Redesigning a minibinder for 3-keto-L-gulonate-6-phosphate decarboxylase

The target is 3-keto-L-gulonate-6-phosphate decarboxylase from Eubacteriales.

Target sequence: MARPLLQVALDNKSLEEAIDTLGNGLGETVDIIECGTYLIMMEGIRAIRLIRRMYPHKMMVADFKLILPQFGSAVLAEGAELNTINSTCLDITVQKIHDEAVSRGQKVEIEFYGDAWSFEKLEQWKAMGIEHVIYTRPRVLGGDWGEKDVKLVKRICDMGLKVTVAGGISYKTLDVLAGLPIFALICGRSLYNAESPAAEARRMIDRIKEIWGE

Starting binder sequence: MSKKEELKKLMSEFLDKYDEDEIFGPNGPEYITVINNEFFFISFNEDDDELFQKIKSKLESYLSK

This is the structural model for those sequences.
């Protein structure tokens, strides 16, 4: 059974900080390295190229949060394996960005923003050939991951989409998500605020393997 | 301080002032640019925000000949 992949989100504002965060074994330990939106906004798409050169065998995500078609074609020259689209994006624009990514051997994932998604929209995106979505637990819900979130994520997984989860993911969250066929788990501060980010990532991966049976 | 450094300082202030939900909302202006692979985009829900307008103006100035 495939286990969820562990993804680190580098939401640093400088490339130096992102590299320092990755440098003590964290980059080698996680399954996926994400170039976060703040990093890309502050350093440009060259950050993606440089991190890819440092970790040529890691799966990468570029958290562009694309919303306009002309910017998709502009930034995908340095695109990652997965490139994010904001769910507020018009369907015609999603189609154009998806087609551009596919032409480059890349994929997109649609990150849910607020109420700018629905199961009807998920069917439409799936019909376009979109394989990946990101369920980000909304801040407005308050509290922690619970049964309501689990039911939503399970329902999306049951549609045959590859679901990445984000929003307050930490070691504690793993038990709540147990058994869900999640593609990836996104962690930021829960990893790099740990005393040893690499050790925390290893601890999370070991627990993921225990829970999902690997 | 160069135009690029001034822009990066304003963008850093913007990212410190607003959270992601405020920056990338469905009601905000959609404004994205790429400058030699260093800067790629900004979007904001508050079109008349003074700091956001400074950033847009600097981006436009940086892009002009």
């Amino acid at each position: 059974m495939a286990r969820p992949l562990l993804q680190v989100a580098l939401d640093n504002k400088s490339l130096e900080e992102a590299i320092d965060t990755l440098g003590n074994g964290l980059g080698e330990t996680v399954d996926i390295i994400e170039c976060g939106t703040y990093l890309i906004m502050m350093e440009g798409i060259r950050a993606i190229r440089l991190i890819r050169r440092m970790y040529p065998h890691k799966m990468m995500v570029a958290d562009f949060k694309l919303i306009l078609p002309q910017f998709g074609s502009a930034v995908l020259a340095e695109g990652a394996e997965l490139n994010t689209i904001n769910s507020t994006c018009l369907d015609i624009t999603v189609q154009k960005i998806h087609d551009e990514a596919v032409s480059r051997g890349q994929k997109v994932e649609i990150e849910f923003y607020g109420d700018a998604w629905s199961f009807e929209k998920l069917e439409q995106w799936k019909a376009m050939g979109i394989e990946h979505v990101i369920y980000t637990r909304p801040r407005v819900l308050g509290g922690d991951w619970g049964e309501k979130d689990v039911k939503l994520v399970k329902r999306i997984c049951d549609m045959g989409l590859k679901v990445t989860v984000a929003g307050g993911i930490s070691y504690k969250t793993l038990d709540v998500l147990a058994g869900l066929p999640i593609f990836a788990l996104i962690c930021g501060r829960s990893l790099y605020n740990a005393e040893s980010p690499a050790a925390e990532a290893r601890r999370m991966i070991d627990r993921i393997k225990e829970i999902w049976g690997e | 301080m160069s135009k690029k450094e001034e822009l990066k300082k304003l963008m850093s202030e913007f990212l410190d002032k607003y959270d992601e939900d405020e920056i990338f909302g469905p009601n905000g202006p959609e404004y994205i640019t790429v400058i030699n692979n260093e800067f790629f985009f900004i979007s904001f829900n508050e079109d008349d925000d003074e700091l956001f307008q400074k950033i847009k103006s600097k981006l436009e100035s940086y892009l002009s000949k």

Every structure and every effect on binding described here is a computed prediction, with nothing measured.

Phe40, in the binder's third helix, rests against the target's Ile40, Met41, Phe64 and Val75. Is Phe40→Trp predicted to weaken binding? Yes, by a large margin. The variant cannot be placed reliably on the target. Tryptophan suits hydrophobic surroundings chemically, so the likely trouble is that its double ring is too big for this patch. The starting binder remains the best design so far.

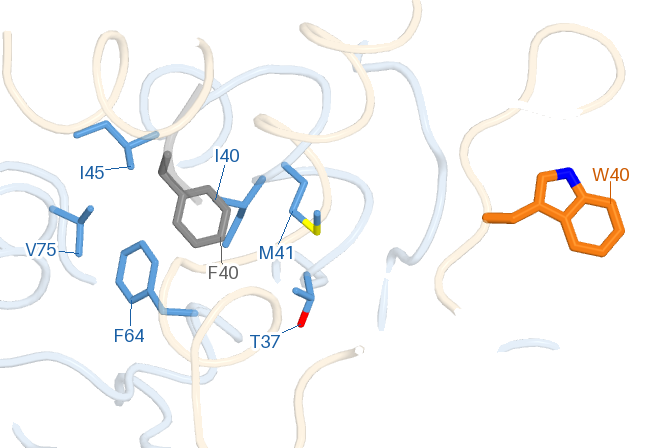
Phe40→Trp on the earlier pose near the target's Ile40, Met41, Phe64 and Val75, with the old side chain gray, the new one orange and target residues blue. In every panel, a dashed line is a polar contact in that particular model; the text counts only contacts that most of the models share.

Pro26, in a binder loop, lies against the target's Thr88. True or false: Pro26→Lys makes for a weaker binder in the model. False; predicted binding hardly shifts. Lys26 only grazes the target's Tyr113, and the binder's Glu20 no longer leans on the target's Lys65 or sits near the like-charged Glu111. Small losses and gains may cancel, and the proline seems dispensable. The change is not kept.

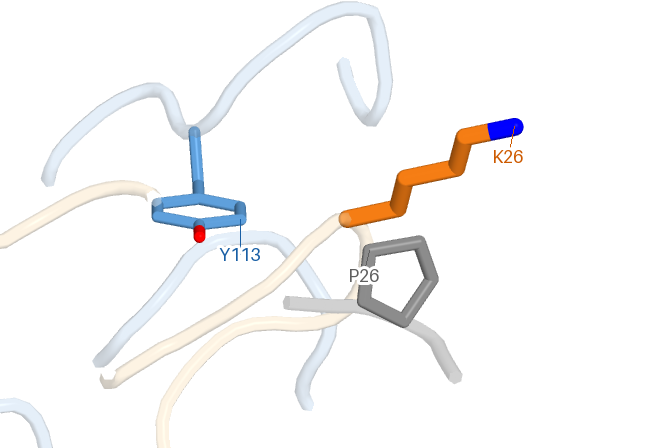
Pro26→Lys beside the target's Tyr113, with the old binder laid onto the new pose.

Ser12, in the binder's first helix, hydrogen-bonds to the target's Lys13 and touches Met42. Should we worry that Ser12→Phe might harm modelled binding? Yes, it is predicted to worsen greatly, and no dependable complex emerges. Phenylalanine has no hydroxyl to offer the lysine, and its ring probably crowds a spot where the helix lies close to the target. Ser12 stays.

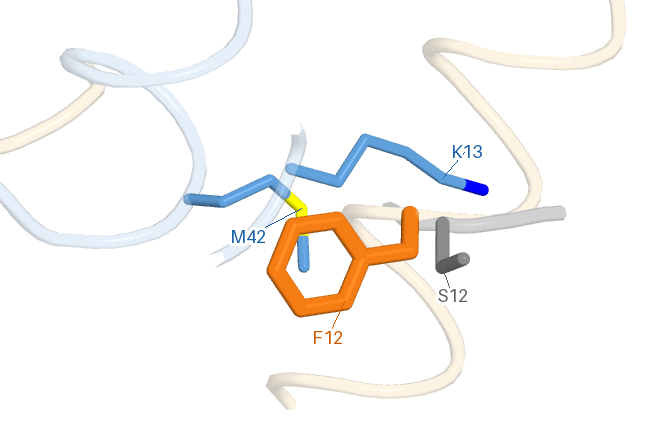
Ser12→Phe on the earlier pose, with the target's Lys13 and Met42.

The next variant is Phe24→Asn/Pro26→Lys/Glu38→Gln/Phe41→Leu. Phe24, in the binder's second helix, contacts the target's Thr37, Met41 and Lys65, and Pro26 meets Thr88. In the third helix, Glu38 makes a backbone hydrogen bond with the target's Gly44, and Phe41 brushes Met41. How does this set alter the predicted interaction? It is sharply diminished, with the binder's placement left uncertain. Pro26→Lys was harmless alone, and replacing a well-seated ring at 24 with a small polar group is a plausible cause, though untested by itself. The variant is dropped.

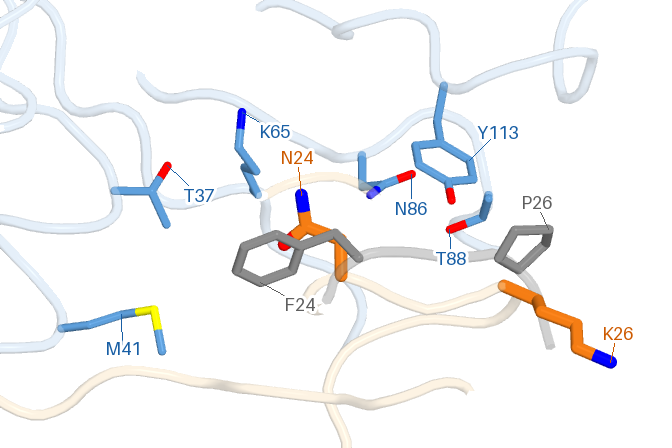
Phe24→Asn/Pro26→Lys on the earlier pose, near the target's Thr37, Met41, Lys65 and Thr88.

The binder's Phe40 still sits among the target's Ile40, Met41, Phe64 and Val75. Does Phe40→Leu weaken computed binding? No, it looks essentially unaffected. Leu40 reaches Val75 only faintly, and the binder's Pro26 parts from the target's Thr88. Set beside the tryptophan result, this suggests that the position tolerates lost bulk better than added bulk. With nothing gained, the starting design stands.

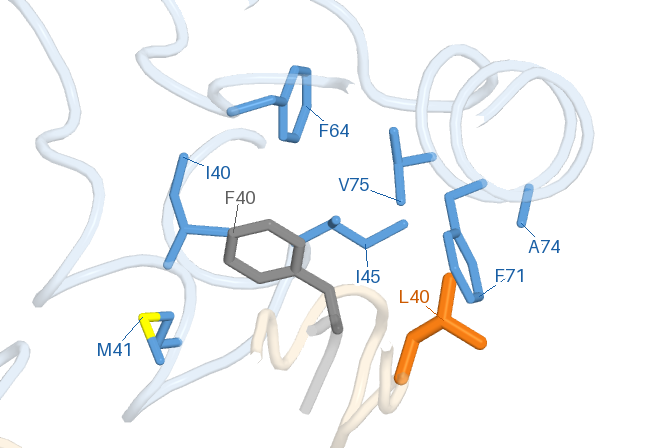
Phe40→Leu among the target's Ile40, Met41, Phe64 and Val75.

Asn37, in the binder's third helix, touches the target's Ile45 and forms backbone-to-backbone hydrogen bonds with Ile45 and Arg46. True or false: Asn37→Ile weakens the modelled complex. False; binding is predicted to strengthen. Ile37 has no consistent partner on the target, but the binder shifts so that its Asn36 and Phe40 meet the target's Phe71, while its Ile32 leaves that ring. The benefit therefore seems indirect, perhaps because isoleucine suits a helix better than asparagine does. This variant becomes the best design so far.

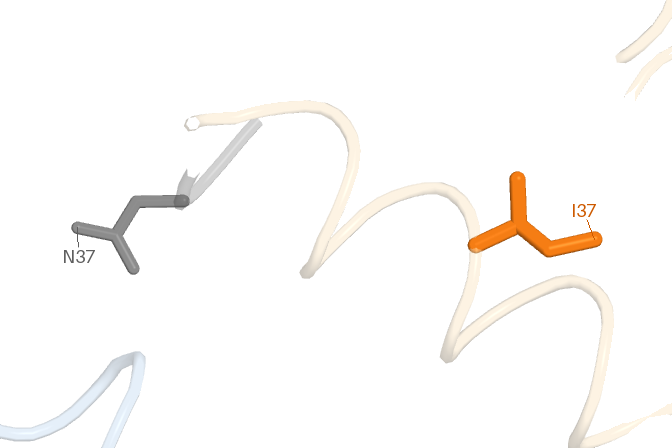
Asn37→Ile, with the old binder laid onto the new pose and no target residue close enough to draw.

In this shifted arrangement, the binder's Phe40 rests on the target's Phe71. Is there reason to fear for modelled binding if Phe40→Leu is made now? No, the prediction is about the same. Leu40 skims the target's Ile40 and Phe64, and the binder's Asn36 loses touch with Phe71. An aromatic ring at 40 again appears optional. The design carrying only Asn37→Ile stays ahead.

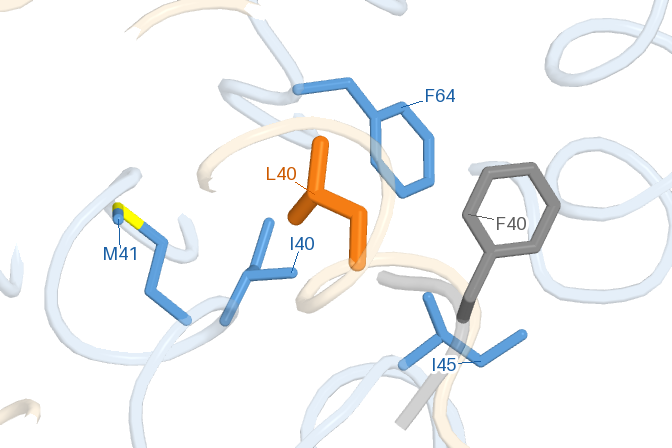
Phe40→Leu near the target's Ile40 and Phe64, with the old binder laid onto the new pose.

Consider Leu15→Trp/Asp19→Glu/Asp21→Ser/Phe24→Tyr. The binder's first-helix Leu15 nestles against the target's Tyr38, Met41 and Met42. Asp19, in a loop, lightly meets the target's Tyr38 and Arg139, while Asp21, in the second helix, just reaches Tyr113 and Arg139. Phe24 contacts the target's Thr37, Lys65 and Tyr113, with a backbone hydrogen bond to Asn86. What happens to the predicted interaction? It is greatly diminished, and the model finds no convincing fit. Enlarging the well-surrounded side chains at 15 and 24 may cause crowding, but the effects cannot be separated. None of the changes is kept.

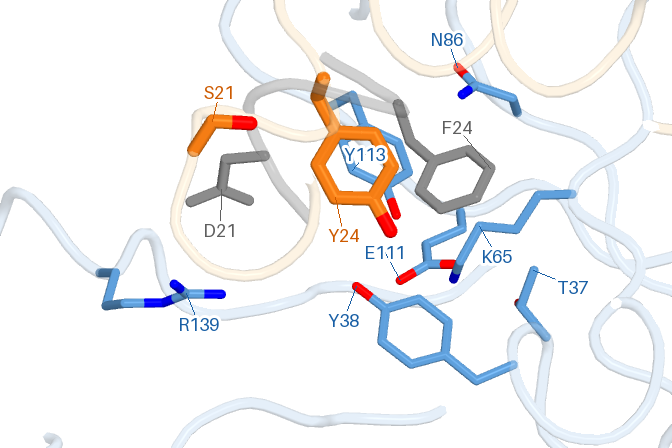
Phe24→Tyr/Asp21→Ser on the earlier pose, near the target's Thr37, Lys65, Tyr113 and Arg139.

The binder's Phe41, in the third helix, now has no lasting contact with the target. Is Phe41→Tyr expected to weaken binding? Yes, it is. Tyr41 also stays clear of the target, while the backbone hydrogen bond between the binder's Ser12 and the target's Lys13 disappears. The contacts do not explain how the added hydroxyl causes this. The best design so far is unchanged.

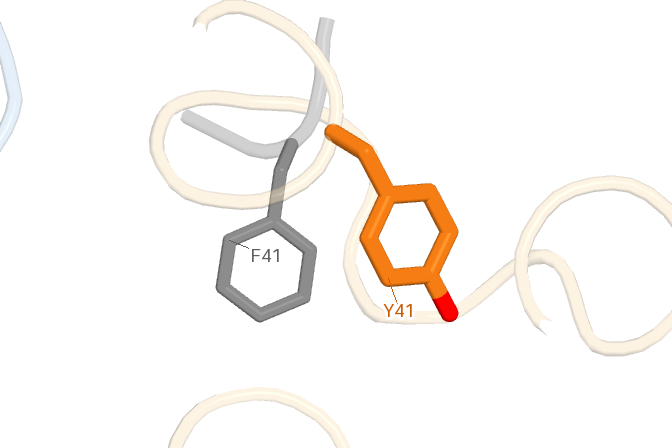
Phe41→Tyr, with no target residue close enough to draw.

Next comes Lys8→Tyr/Asp21→Pro/Asn36→Lys/Phe39→Tyr. The binder's first-helix Lys8 touches the target's Met42 and forms a salt bridge with Glu43, and Asp21 grazes Tyr113 and Arg139. In the third helix, Asn36 meets the target's Phe71 and Phe39 meets Phe64. True or false: this variant is predicted to bind more weakly. True, far more weakly, and its position on the target is unresolved. Losing the salt bridge, putting proline in a helix and bringing a hydroxyl into a hydrophobic patch could each contribute. The set is discarded.

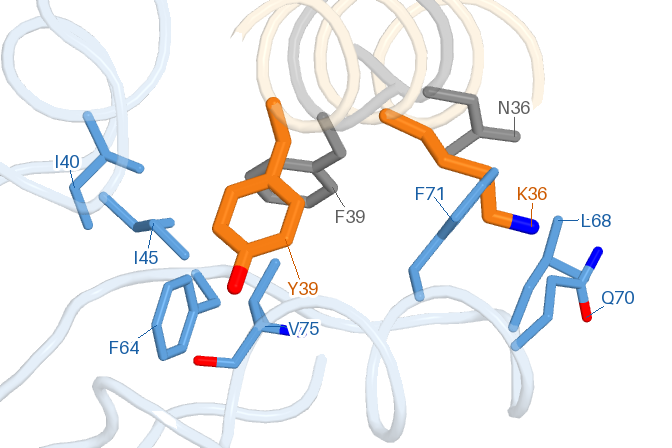
Phe39→Tyr/Asn36→Lys on the earlier pose, near the target's Phe64 and Phe71.

Pro29→Glu/Ile37→Met/Phe39→Ile/Phe41→Tyr falls entirely within the binder's third helix. Of the old residues, only Phe39 has a regular partner, the target's Phe64. Should we be concerned for predicted binding? No, it is greatly enhanced. Met37 reaches the target's Phe71, Ile39 settles against Ile40 and Met41, and Glu29 brushes Ile67 and Thr88, while Tyr41 remains out of contact.

Elsewhere, the binder's Asp21 gains contact with the target's Arg139, Phe24 with Tyr38, and Asn36 hydrogen-bonds to the backbone of Lys65. The binder gives up Ser12's backbone bond to the target's Lys13, Leu15's contact with Met42 and Glu20's with Lys65. Flexible methionine and compact isoleucine may let the helix seat better on this hydrophobic surface, but no single change can be credited, and Phe41→Tyr was unfavorable alone. All four are carried forward in the new best design so far.

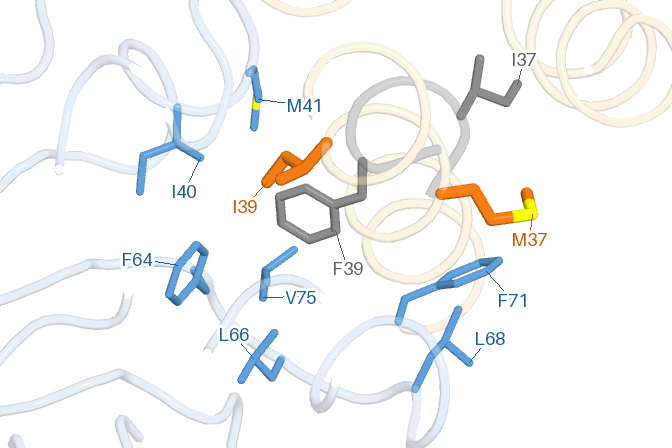
Phe39→Ile/Ile37→Met, with the target's Ile40, Met41, Phe64 and Phe71.

The binder's Asp21 now lies against the target's Arg139 and hydrogen-bonds to the backbone of Arg139 and Val140. Along the third helix, Thr33 touches the target's Leu68, Ile39 touches Ile40 and Met41, and Ile42 touches Glu43 and Gly44. How does Asp21→Leu/Thr33→Trp/Ile39→Leu/Ile42→Val alter the computed interaction? It is severely diminished, leaving no trustworthy arrangement. Leucine cannot make aspartate's side-chain hydrogen bonds, and tryptophan may be too large beside the target's Leu68 loop, though neither is tested alone. The variant is set aside.

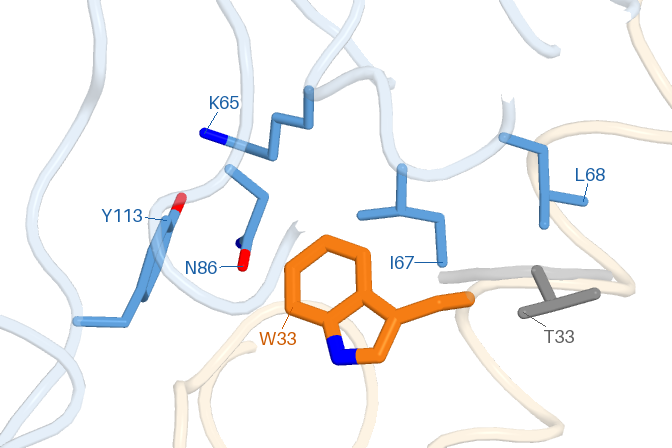
Thr33→Trp near the target's Lys65, Ile67 and Leu68.

In the binder's first helix, Lys8 touches the target's Met42 and hydrogen-bonds to its backbone, Met11 lies on Met41 and Met42, and Leu15 meets Lys13, Tyr38 and Met41. Thr33, in the third helix, contacts the target's Leu68. Does Lys8→Arg/Met11→Arg/Leu15→Ile/Thr33→Ile weaken modelled binding? Yes, drastically, and the binder no longer finds a clear seat. A charged arginine at 11, pressed against the target's methionines, is a reasonable suspect, although the other changes may share the blame. Nothing is carried forward.

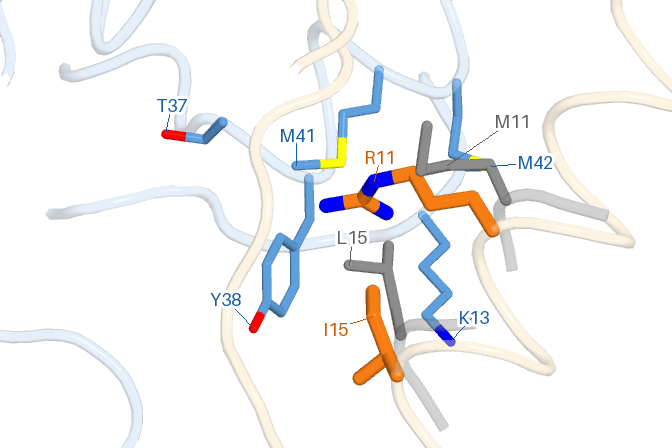
Leu15→Ile/Met11→Arg on the earlier pose, with the target's Lys13, Tyr38, Met41 and Met42.

Now take Asp21→Leu/Pro26→Val/Phe40→Tyr/Phe44→Lys. The binder's Asp21 bonds to the target's backbone at Arg139 and Val140, and Pro26 touches Ala116. In the third helix, Phe40 covers the target's Phe71 and Ala74, and Phe44 covers Ile45, Ala74 and Val75. True or false: predicted binding weakens. True, plainly so. Leu21 stays against Arg139 and Val140 without the hydrogen bonds, Val26 grazes Tyr113, Tyr40 keeps the old partners, and Lys44 holds on to none. The binder's Phe24 also loses the target's Tyr113. The missing bonds at 21 and lost hydrophobic cover at 44 are likely costs. This complex is still well defined, so Asp21→Leu alone probably does not explain the earlier collapse alongside Thr33→Trp. The variant is not kept.

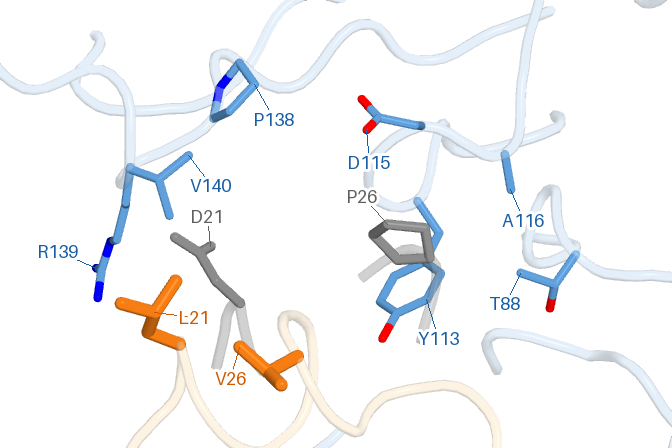
Asp21→Leu/Pro26→Val, near the target's Tyr113, Ala116, Arg139 and Val140.

The binder's Lys8 bonds to the backbone of the target's Met42, and Asp16, also in the first helix, forms a salt bridge with Lys13. In the third helix, Met37 meets the target's Phe71, and Ser43 touches Ile45 and bonds to its backbone. Is Lys8→Glu/Asp16→Glu/Met37→Tyr/Ser43→Trp cause for worry about modelled binding? Yes, it is predicted to worsen greatly, with no credible placement. Glutamate at 8 cannot donate lysine's hydrogen bond and would sit near the target's acidic Glu43, while tryptophan may not fit in serine's place. Either could matter, and the whole set is dropped.

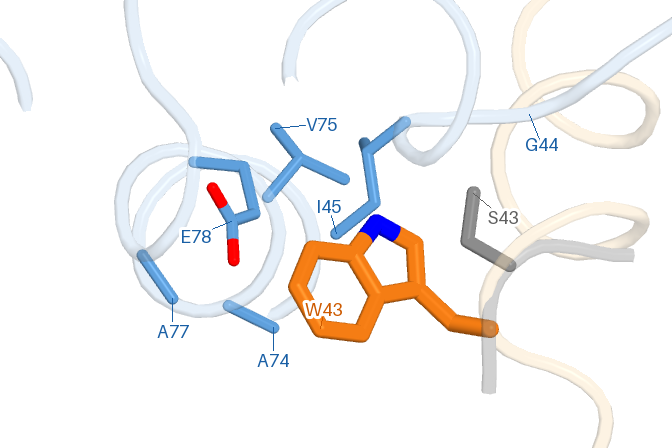
Ser43→Trp on the earlier pose, near the target's Gly44, Ile45, Ala74 and Val75.

The binder's loop residue Pro26 rests on the target's Ala116. What does Pro26→Arg do to the predicted interaction? It leaves its strength about the same. Arg26 forms a salt bridge with the target's Asp115, but the binder's Asp21 loses some contact with Arg139, and Phe24 comes away from Thr37 and Tyr38. The new charge pair may simply offset those losses. As with lysine here, there is no net gain, so proline stays.

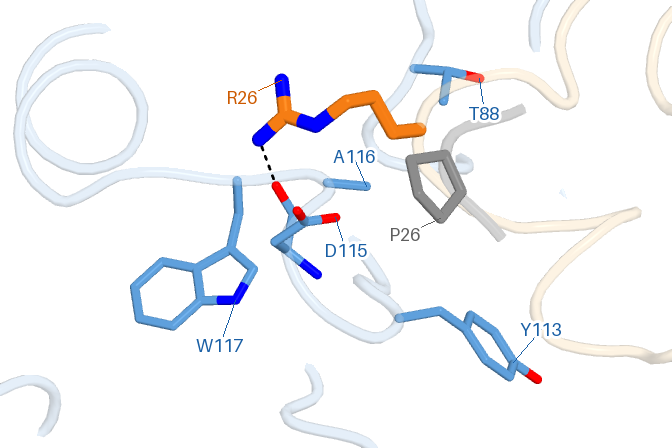
Pro26→Arg beside the target's Asp115 and Ala116.

The binder's Met11 lies on the target's Met41 and Met42, and Asp21 bonds to the backbone of Arg139 and Val140. Phe24 is surrounded by the target's Thr37, Tyr38, Met41, Lys65 and Tyr113, and its backbone bonds to Asn86. Asn36 touches the target's Leu66 and Leu68 and bonds to the backbone of Lys65, Ile67 and Leu68. Is Met11→Ile/Asp21→His/Phe24→Met/Asn36→Asp predicted to weaken binding? Yes, greatly. Ile11 keeps both methionine contacts, but His21 retains only a touch on Val140, and Met24 only on Tyr113. Asp36 stays on the target's loop yet loses the bond to Lys65, perhaps because aspartate cannot donate as an amide does. New contacts from the binder's Glu20 to the target's Tyr38, and Ile39 to Phe64, evidently do not compensate. The combined losses at 21, 24 and 36 probably account for the result, and the variant is rejected.

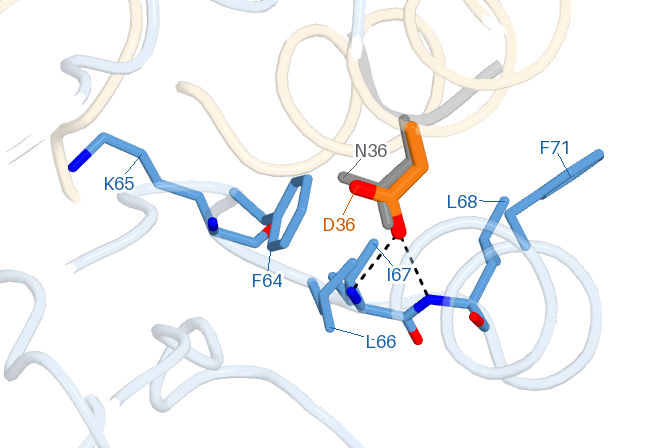
Asn36→Asp beside the target's Lys65, Leu66, Ile67 and Leu68.

The best design overall differs from the start by Pro29→Glu/Asn37→Met/Phe39→Ile/Phe41→Tyr. It is predicted to bind far better than the starting binder, and its interface is modelled with confidence.

Final binder sequence: MSKKEELKKLMSEFLDKYDEDEIFGPNGEEYITVINMEIFYISFNEDDDELFQKIKSKLESYLSK

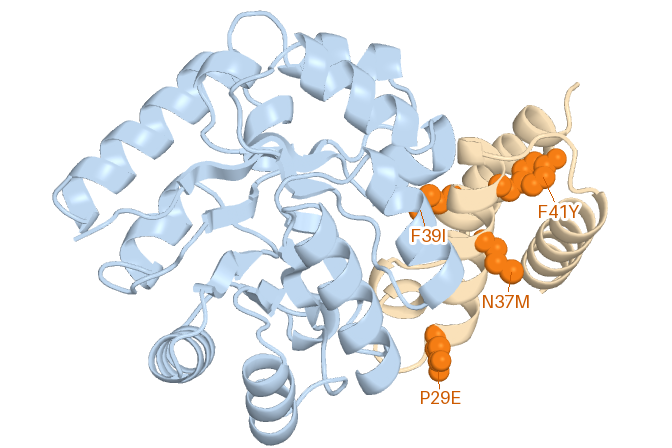
The whole final complex, with the target pale blue, the binder pale orange and the side chains that differ from the start as orange spheres.

The predictions favor a binder that covers the target's hydrophobic surface with moderately sized side chains. The binder's Met11, Leu15, Phe24 and Ile39 gather around the target's Met41, while Met37, Phe40 and Phe44 cover the patch formed by Phe71, Ala74, Val75 and Ile45. Leucine also serves at 40 in the earlier designs. Around these, the predictions favor polar groups matched to their partners: Lys8 and a small Ser43 for the target's backbone at Met42 and Ile45, a small Ser12 and acidic Asp16 for Lys13, acidic Glu20 and Asp21 by Arg139, and the amide of Asn36 for the loop from Lys65 to Leu68.

The clearest things to avoid, each predicted to be very costly alone, are phenylalanine at binder position 12 and tryptophan at 40. Evidence from combined changes also argues, less firmly, against charges at 11 and 44, bulky rings at 15, 33 and 43, and replacing Asp21, Phe24 or Asn36. Position 26 accepts a positive charge, but even a new salt bridge there brings no predicted gain.